The starting design is an 84-residue minibinder that lays one strand alongside a strand of its target, with helices packed around the pair. The target is a resolvase HTH domain-containing protein from Acidithiobacillus, possibly just one domain of it.

Target sequence: MRRETVIARQLGNCLEITIQIPWEDVHGKNKWQAYLAGKAEEEKQRIAAGLEYWSVIETRVIQEWNHSQNISKAAKAGPCKYYTARIIIDKHRKAEREKKRLELIRTAQKLASKGVPYHRIAEQIGKCPETIRLWLKQ

Starting binder: QDVSAFDIEVSPGDGLQITIRIDLAKVKSDPQLARIVKQLAEILANPKKARRFLKKLRRHLEGWPGAGKDERIQIVADSLKDLQ

The two are predicted to dock like this:
Amino acid sequence: MRRETVIARQLGNCLEITIQIPWEDVHGKNKWQAYLAGKAEEEKQRIAAGLEYWSVIETRVIQEWNHSQNISKAAKAGPCKYYTARIIIDKHRKAEREKKRLELIRTAQKLASKGVPYHRIAEQIGKCPETIRLWLKQ
Amino acid sequence: QDVSAFDIEVSPGDGLQITIRIDLAKVKSDPQLARIVKQLAEILANPKKARRFLKKLRRHLEGWPGAGKDERIQIVADSLKDLQ
Repeated sequence: MRRETVIARQLGNCLEITIQIPWEDVHGKNKWQAYLAGKAEEEKQRIAAGLEYWSVIETRVIQEWNHSQNISKAAKAGPCKYYTARIIIDKHRKAEREKKRLELIRTAQKLASKGVPYHRIAEQIGKCPETIRLWLKQ
Repeated sequence: QDVSAFDIEVSPGDGLQITIRIDLAKVKSDPQLARIVKQLAEILANPKKARRFLKKLRRHLEGWPGAGKDERIQIVADSLKDLQ
């Protein structure tokens, strides 16, 4: 049974040649395995740093947006491109609307558990009674 | 883009996997790379040459982890020499 392989694949103008050598045949196996583990750790750290970097930019954009309601100023605060800031802000606004909706549902559920009629709950929350009925069926 | 027409990756698995990716249109403008591609194609057509190439490549791999891109290309080129 063949242990070592050389396999070719061509997709368009790209030729890909894969060479596989069993570990028992690799000279300097320990050095190789240490090298590959180091590369994997470097990639893990690069990904984590990239996520941290974008988290900082998003925070700055959202903070400036909450302050000024100005997309151009928010983009400068990141810093990032105008289009990127708009995407960040739209995602944030959608998340805030859903958070508020969920908070109101929890409030409606609490009031209903105390026996408050749906029309009273609707008045207190600022929604129509049909909305309260839909929320509390779930 | 600025990426070389000849790219080499290594990855772990049941053994050591080396993947060479070649842009055939771009490699034609570099005589050394074009020669390497021709020699690799000959290996794919001839199992005896493939076994000899792998045998030579294995001896050069110990230096690979500390090597830069050009050195790795040279290691492949050296392993392709005189496989007749």

Every structure here, and every gain, loss or tie, is a computed estimate rather than a measurement.

Binder Leu16, Ile18, Ile20 and Ile22 form backbone hydrogen bonds with target Ile21, Ile19, Ile17 and Leu15, respectively. The binder's third helix runs from target Glu4 and Val6 toward target Trp32. Mutations are always in the binder, and each variant is compared with the parent, the best design so far.

## Variant 1

Binder Asp14 grazes target Gln20 and Trp23, Leu24 sits against target Asn13 and Leu15, and Leu54 against target Glu4 and Val6. What do p.Asp14Val, p.Leu24Phe and p.Leu54Ile do?

Predicted binding is about the same, and the parent stays. Phe24 keeps leucine's contacts, Val14 makes a backbone hydrogen bond to target Trp23, and Ile54 also reaches target Ile19 and Ile21, without net benefit.

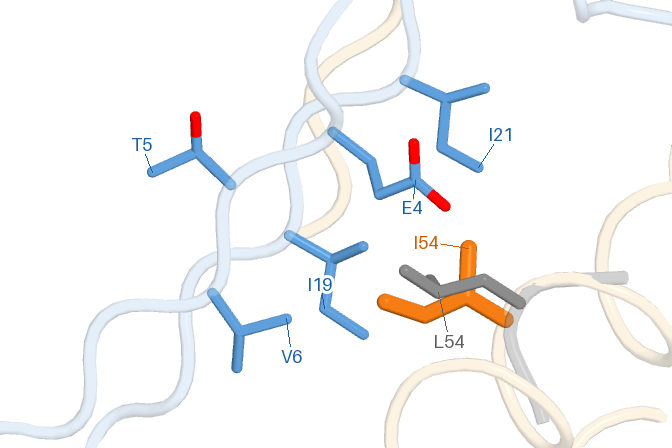
Binder p.Leu54Ile near target Glu4, Val6, Ile19 and Ile21, with the old side chain gray, the new one orange and target residues blue. Dashes in these pictures mark polar contacts in a single prediction; the text follows the consensus of the predictions, so the two can differ.

## Variant 2

Binder Ile18 pairs with target Ile19, Thr19 touches target Glu16, and Arg72 hydrogen-bonds to target Tyr35. How does the design take p.Ile18Asp, p.Thr19Tyr and p.Arg72Val?

It becomes a far poorer predicted binder, with no reliable placement on the target. A charge amid the hydrophobic strand pairing is one plausible cause.

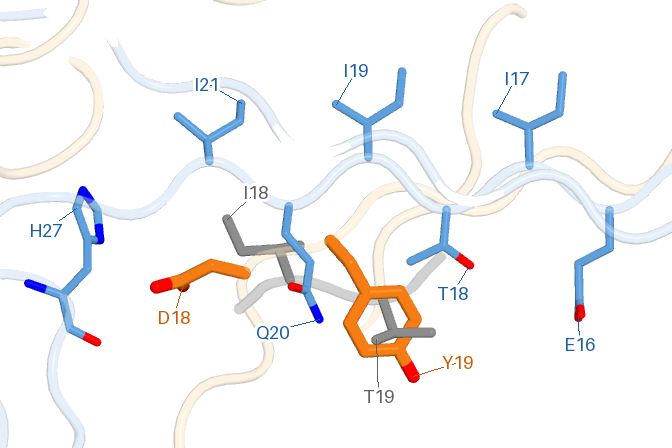
Binder p.Ile18Asp and p.Thr19Tyr with target Glu16 through Ile21.

## Variant 3

What follows from p.Leu16Ile, p.Gln17Asn and p.Pro65Ile? Binder Leu16 nestles among target Trp23, Val26 and Trp32, Gln17 touches target Thr18, and Pro65 meets target Trp32 and Tyr35.

The prediction hardly moves. Ile16 preserves the contacts, the shorter Asn17 only brushes the target, and Ile65 adds target Lys31. These small shifts may offset one another.

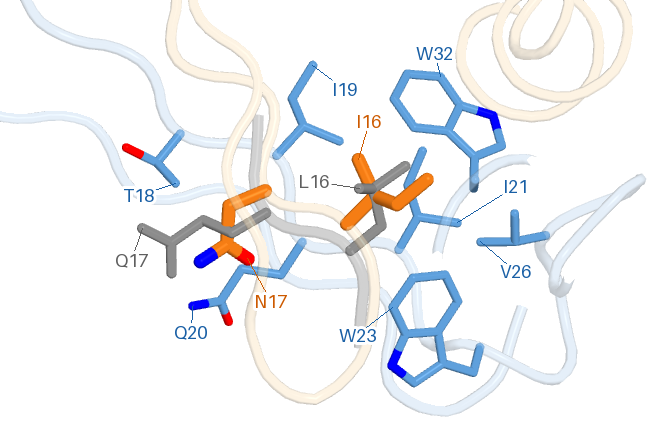
Binder p.Leu16Ile and p.Gln17Asn with target Thr18, Ile21, Trp23, Val26 and Trp32.

## Variant 4

Binder Gln17 touches target Thr18, while Ile22 and Leu24 bond to the backbones of target Leu15 and Asn13. Where do p.Gln17His, p.Ile22Pro and p.Leu24Met lead?

They give a poorer predicted binder. His17 shifts to target Gln20, and both backbone pairings disappear. Proline has no amide hydrogen to donate, which probably frays this end of the strand.

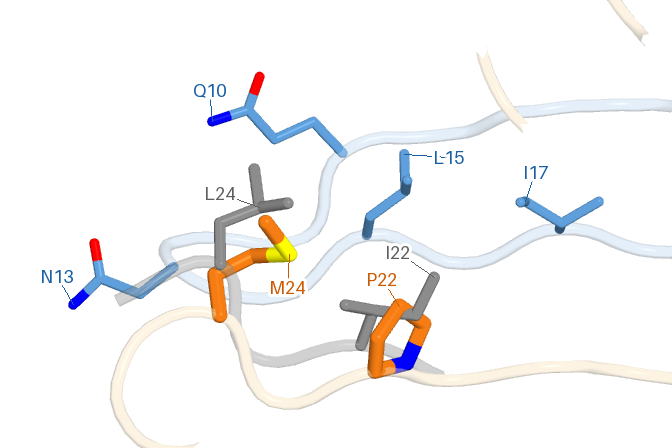
Binder p.Ile22Pro and p.Leu24Met near target Asn13, Leu15 and Ile17.

## Variant 5

Binder Asp14 lies at the interface's edge, Ile18 pairs with target Ile19, and Leu57 leans on that same residue. What comes of p.Asp14Glu, p.Ile18Leu and p.Leu57Lys?

A far poorer predicted binder results, and its position is uncertain. Lysine may bury a charge, and leucine favors strands less than isoleucine does; either could contribute.

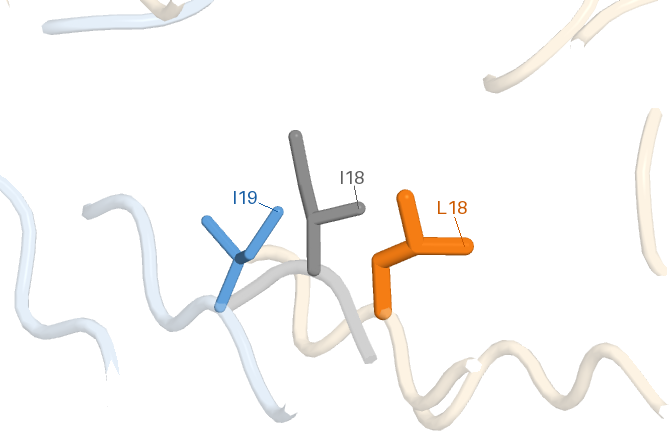
Binder p.Ile18Leu beside target Ile19.

## Variant 6

How do p.Leu16Tyr, p.Ile18Phe and p.Thr19His fare? They replace binder residues facing the target's Trp23 cluster, Ile19 and Glu16, respectively.

This is a much poorer predicted binder, lacking a dependable docked structure. Three rings may crowd the paired strands.

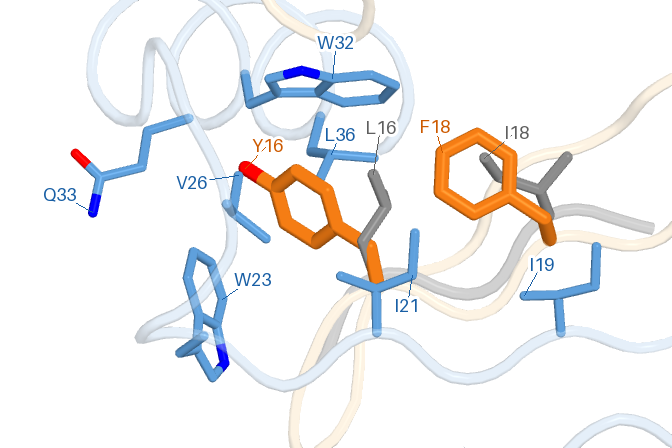
Binder p.Leu16Tyr and p.Ile18Phe with target Ile19, Ile21, Trp23 and Trp32.

## Variant 7

Binder loop residues Asp14 and Gly15 skim target Gln20 and Trp23, beside Leu16 in its hydrophobic cluster. What happens with p.Asp14Tyr, p.Gly15Ile and p.Leu16Ile?

The variant is an equivalent predicted binder. Ile15 meets target Gln20, and Ile16 again keeps its contacts. Tyr14 takes over from binder Gly13 in bonding to target Trp23, suggesting an adaptable loop.

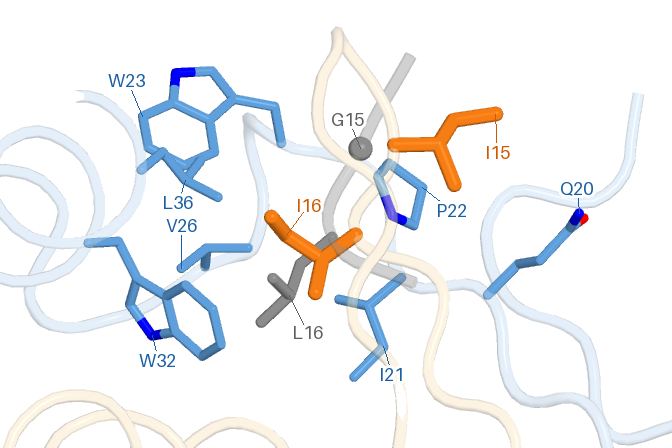
Binder p.Gly15Ile and p.Leu16Ile with target Gln20, Trp23, Val26 and Trp32.

## Variant 8

Binder Thr19 touches target Glu16, Arg58 forms a salt bridge with target Glu4 and lies against target Asp25, and Glu62 contacts target Gly28 and Lys31. What do p.Thr19Ile, p.Arg58Lys and p.Glu62Asp bring?

They make a better predicted binder, which becomes the parent. Lys58 bridges both target Glu4 and Asp25, Asp62 meets target His27 while keeping its bond to Lys31, and Ile19 retains threonine's contact. The added charge pairing may help, though no mutation is tested alone.

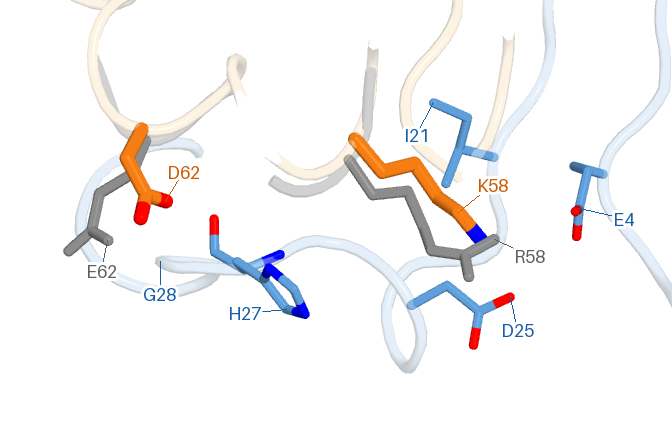
Binder p.Arg58Lys and p.Glu62Asp with target Glu4, Asp25, His27 and Gly28.

## Variant 9

Binder Ile20 pairs with target Ile17, Arg21 bridges to target Glu16, Phe53 covers target Ile19, and Leu61 packs and hydrogen-bonds against target Trp32. What is the effect of p.Ile20Val, p.Arg21Tyr, p.Phe53Val and p.Leu61Met?

The result is a poorer predicted binder. Val20 still pairs, and Tyr21 reaches target Cys14, Ser72 and Tyr82. But the salt bridge, the contact at 53 and the hydrogen bond at 61 vanish, apparently outweighing those additions.

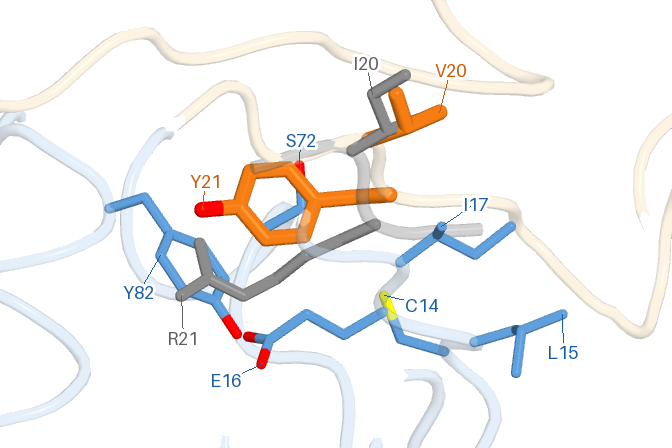
Binder p.Arg21Tyr and p.Ile20Val near target Cys14, Glu16 and Ile17, with the old binder laid onto the new pose.

## Variant 10

Binder Leu54 rests on target Glu4, Val6 and Ile19, Leu57 grazes target Ile19, and Leu61 meets target Trp32. How does this helix respond to p.Leu54Lys, p.Leu57Val and p.Leu61Met?

The design is a poorer predicted binder. Lys54 bonds to the backbone of target Gln20, and Val57 and Met61 find packing, but binder Lys58 loses its salt bridges. A second positive charge nearby may disturb them.

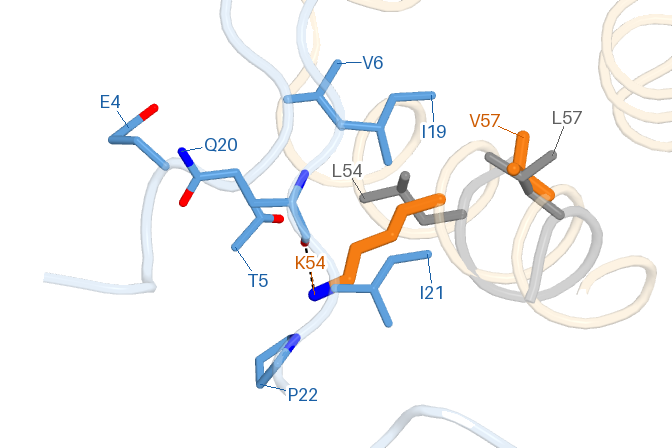
Binder p.Leu54Lys and p.Leu57Val with target Glu4, Val6, Ile19 and Gln20.

## Variant 11

What about p.Pro12Lys, p.Leu61Val and p.Arg72Phe, at binder positions touching target Leu36, Trp32 and Tyr35, respectively?

Together they yield a poorer predicted binder. Lys12 moves to target Trp23, Val61 to target Val26, and Phe72 finds no lasting partner. Binder Val10 and Leu16 also leave target Trp32, so a looser hold on that helix is the likely cost.

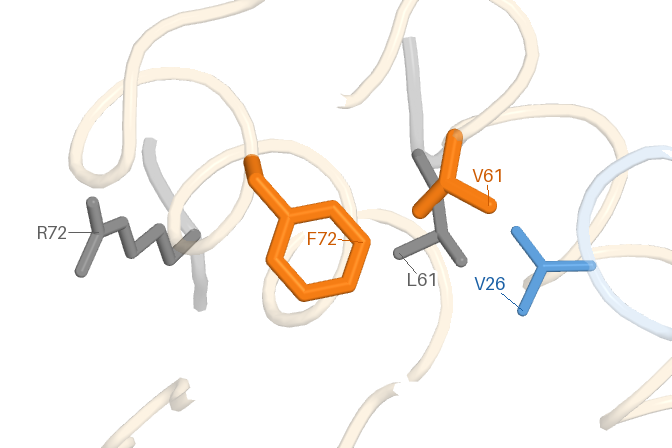
Binder p.Leu61Val and p.Arg72Phe with target Val26, the old binder laid onto the new pose.

## Variant 12

Binder Ile18 and Ile20 pair with target Ile19 and Ile17, while Asp62 contacts target His27 and Lys31. What follows p.Ile18Gly, p.Ile20Tyr and p.Asp62Glu?

The variant is a far poorer predicted binder and cannot be placed with confidence. The starting design already had Glu62, which points to the strand: glycine may loosen it and tyrosine crowd it.

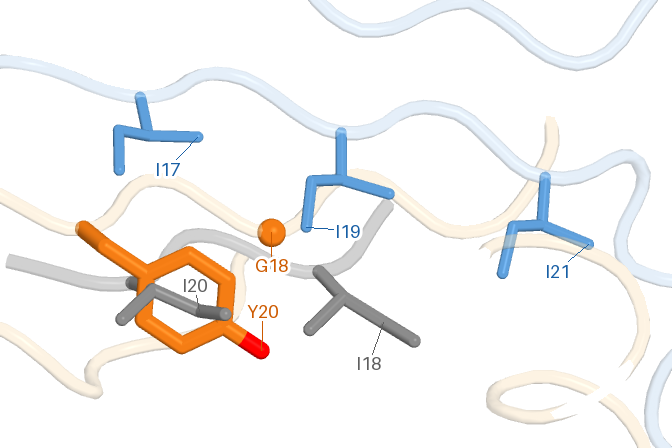
Binder p.Ile18Gly and p.Ile20Tyr with target Ile17, Ile19 and Ile21.

## Variant 13

Binder Gly15 skims target Trp23, Ile18 pairs with target Ile19, Arg21 bridges to target Glu16, and Asp62 meets target His27 and Lys31. How do p.Gly15Asp, p.Ile18Arg, p.Arg21Asn and p.Asp62Tyr turn out?

They produce a much poorer predicted binder with no trustworthy pose. A charge at 18 and the removal of a salt-bridging arginine are both suspects.

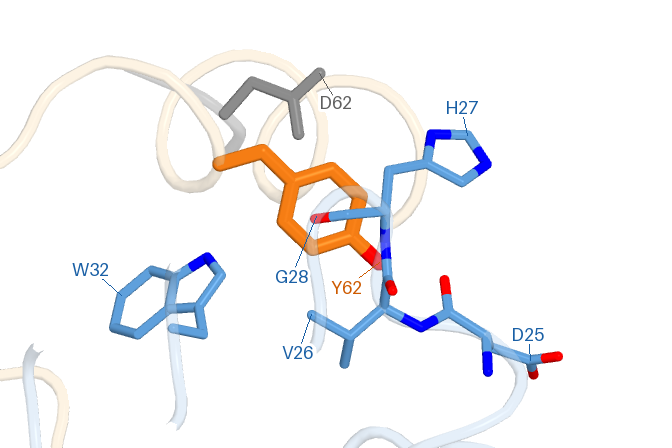
Binder p.Asp62Tyr near target Asp25, His27 and Trp32, with the variant laid onto the earlier design's pose.

## Variant 14

In this parent, binder Asp14 bridges to target Arg2, Ile22 pairs with target Leu15, and Asp62 meets target His27 and Lys31. What do p.Asp14Gln, p.Ile22Leu and p.Asp62His change?

Predicted binding stays level. Leu22 keeps the backbone pairing that proline lost. Gln14 and His62 make only glancing contact, so the interactions they replace seem dispensable.

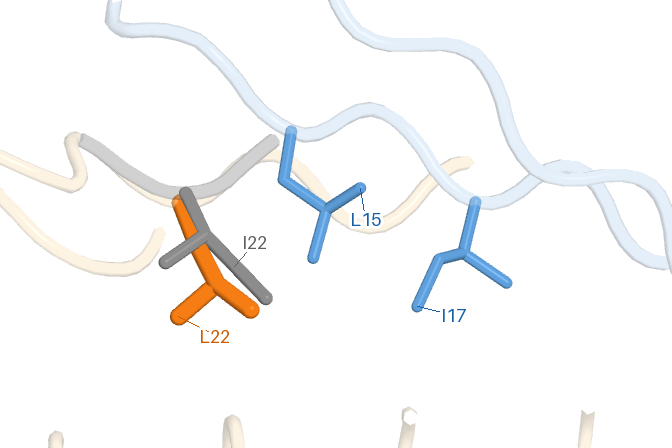
Binder p.Ile22Leu beside target Leu15 and Ile17.

## Variant 15

Binder Leu16 sits among target Trp23, Val26 and Trp32, Gln17 touches target Thr18, and Ala25 grazes target Asn13. Where do p.Leu16Asn, p.Gln17Tyr and p.Ala25Lys leave the design?

It is a far poorer predicted binder, without a convincing bound arrangement. Polar asparagine probably suits the hydrophobic cluster badly.

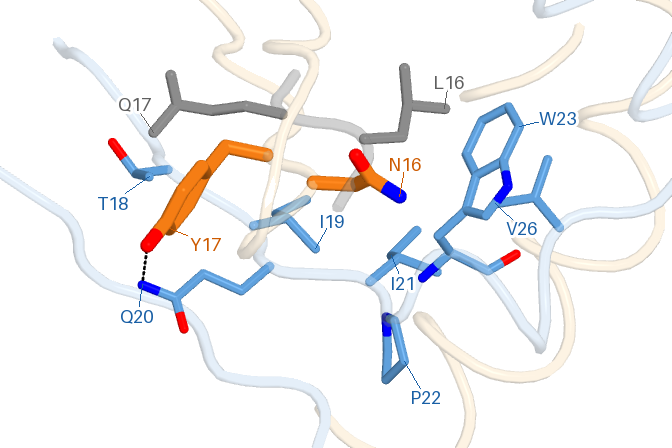
Binder p.Leu16Asn and p.Gln17Tyr with target Thr18, Ile21, Trp23 and Val26.

## Variant 16

Binder Ala25 grazes target Asn13, Leu44 covers target Val6, Ala8 and Ile17, and Pro65 meets target Lys31, Trp32 and Tyr35. What results from p.Ala25Glu, p.Leu44Ala and p.Pro65Ile?

A better predicted binder emerges as the new parent. Glu25 and Ile65 keep the old contacts. Ala44 gives up target Ile17, and binder Leu61 loses its hydrogen bond, but binder Ile43 and Ala50 reach target Val6, and Leu57 settles on target Ile19. The smaller alanine may let the helices sit closer, though it is not tested alone.

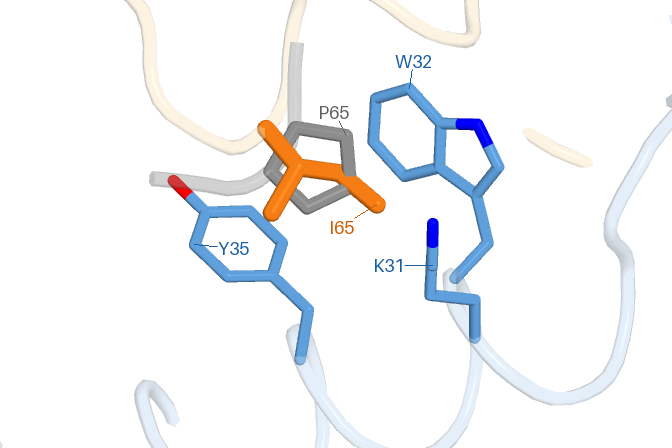
Binder p.Pro65Ile with target Lys31, Trp32 and Tyr35.

## Variant 17

Binder Val10 touches target Trp32 and Leu36, Asp14 meets target Arg2, and Gln17 contacts target Thr18 and Gln20. What do p.Val10Ile, p.Asp14Glu and p.Gln17Asn do?

This is a comparable predicted binder, so the parent stays. Ile10 keeps valine's contacts, while Glu14 and Asn17 merely brush the target. Binder Pro12 gains target Trp23, perhaps compensating.

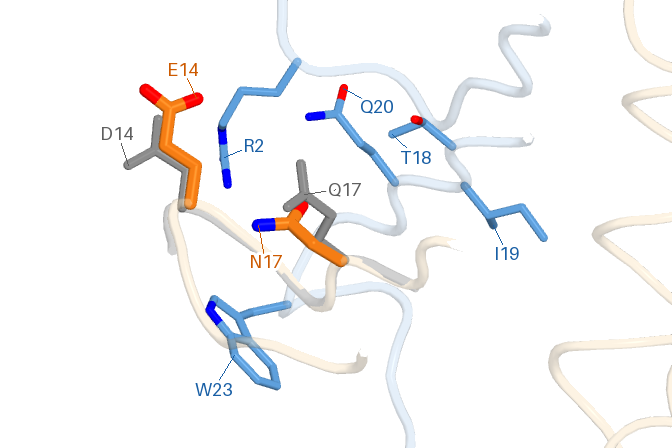
Binder p.Asp14Glu and p.Gln17Asn with target Arg2, Thr18, Gln20 and Trp23.

## Variant 18

Binder Asp14 meets target Arg2, while Leu16, Ile18 and Ile20 pair with the target strand. How do p.Asp14Glu, p.Leu16Phe, p.Ile18Val and p.Ile20Val compare?

They give a far poorer predicted binder. Glu14 leaves target Arg2, yet the backbone pairing survives, and Phe16 and Val18 even add packing. The contacts do not explain so large a drop.

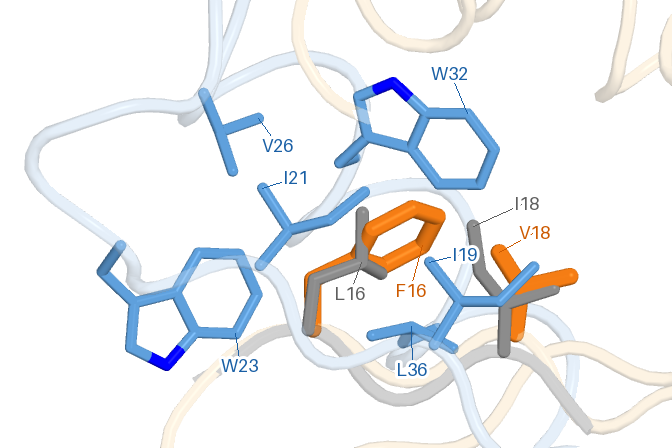
Binder p.Leu16Phe and p.Ile18Val with target Ile19, Ile21, Trp23 and Trp32.

## Variant 19

Binder Trp64 lies against target Trp32. What happens when p.Trp64Met joins p.Val10Ile, p.Asp14Glu and p.Gln17Asn, at positions touching target Trp32, Arg2 and Gln20?

The combination is a better predicted binder and is kept. Met64 still touches target Trp32, Glu14 bridges to target Arg2, and binder Leu61 gains target Ile21 and Val26. Variant 17 differs only at position 64, so methionine makes the difference in this background, perhaps because its flexibility lets neighbors settle.

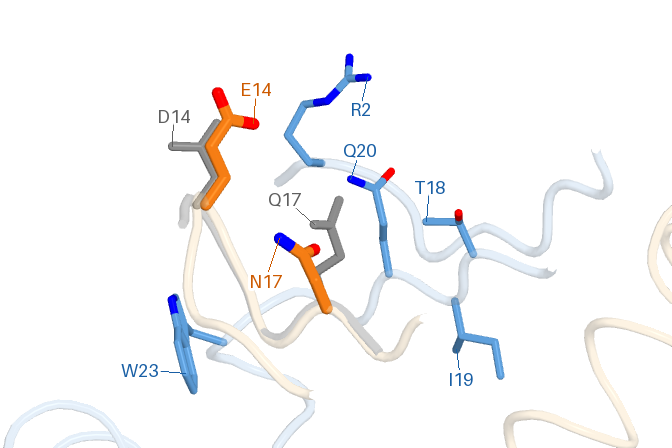
Binder p.Asp14Glu and p.Gln17Asn with target Arg2, Gln20 and Trp23.

## The design and its target

Variant 19 is the best overall, carrying the mutations of variants 8 and 16 along with its own. It is a far better predicted binder than the start, with a confidently modelled interface.

Final binder: QDVSAFDIEISPGEGLNIIIRIDLEKVKSDPQLARIVKQLAEIAANPKKARRFLKKLKRHLDGMIGAGKDERIQIVADSLKDLQ

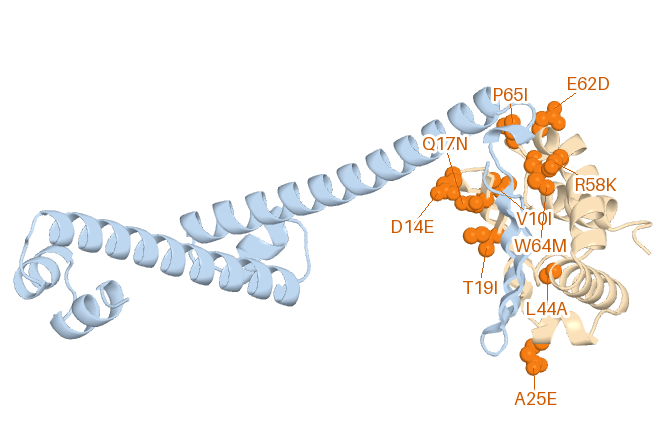
The whole final complex, with the target pale blue, the binder pale orange and side chains that differ from the start as orange spheres.

The predictions favor an unbroken binder strand at positions 16 to 22, paired with target Ile21 through Leu15. Binder position 16 suits leucine or isoleucine against target Trp23, Val26 and Trp32. Isoleucine is safest at 18 and 20: every variant altering either does worse, severely so for 18, though always alongside other mutations. Position 22 accepts isoleucine or leucine.

Around that strand, the models favor hydrophobic cover for target Val6 and Ile19 from binder Ala44, Phe53, Leu54 and Leu57. Binder Leu61, Met64 and Ile65 cover the region around target Val26 and Trp32. At the rim, they favor binder Lys58 between target Glu4 and Asp25, binder Arg21 opposite target Glu16, and binder Arg72 by target Tyr35. Binder position 14 is permissive.

The predictions argue against proline or glycine in the paired strand, rings or polar side chains at binder positions 16, 18 and 20, and lysine on the packing face at 54 or 57.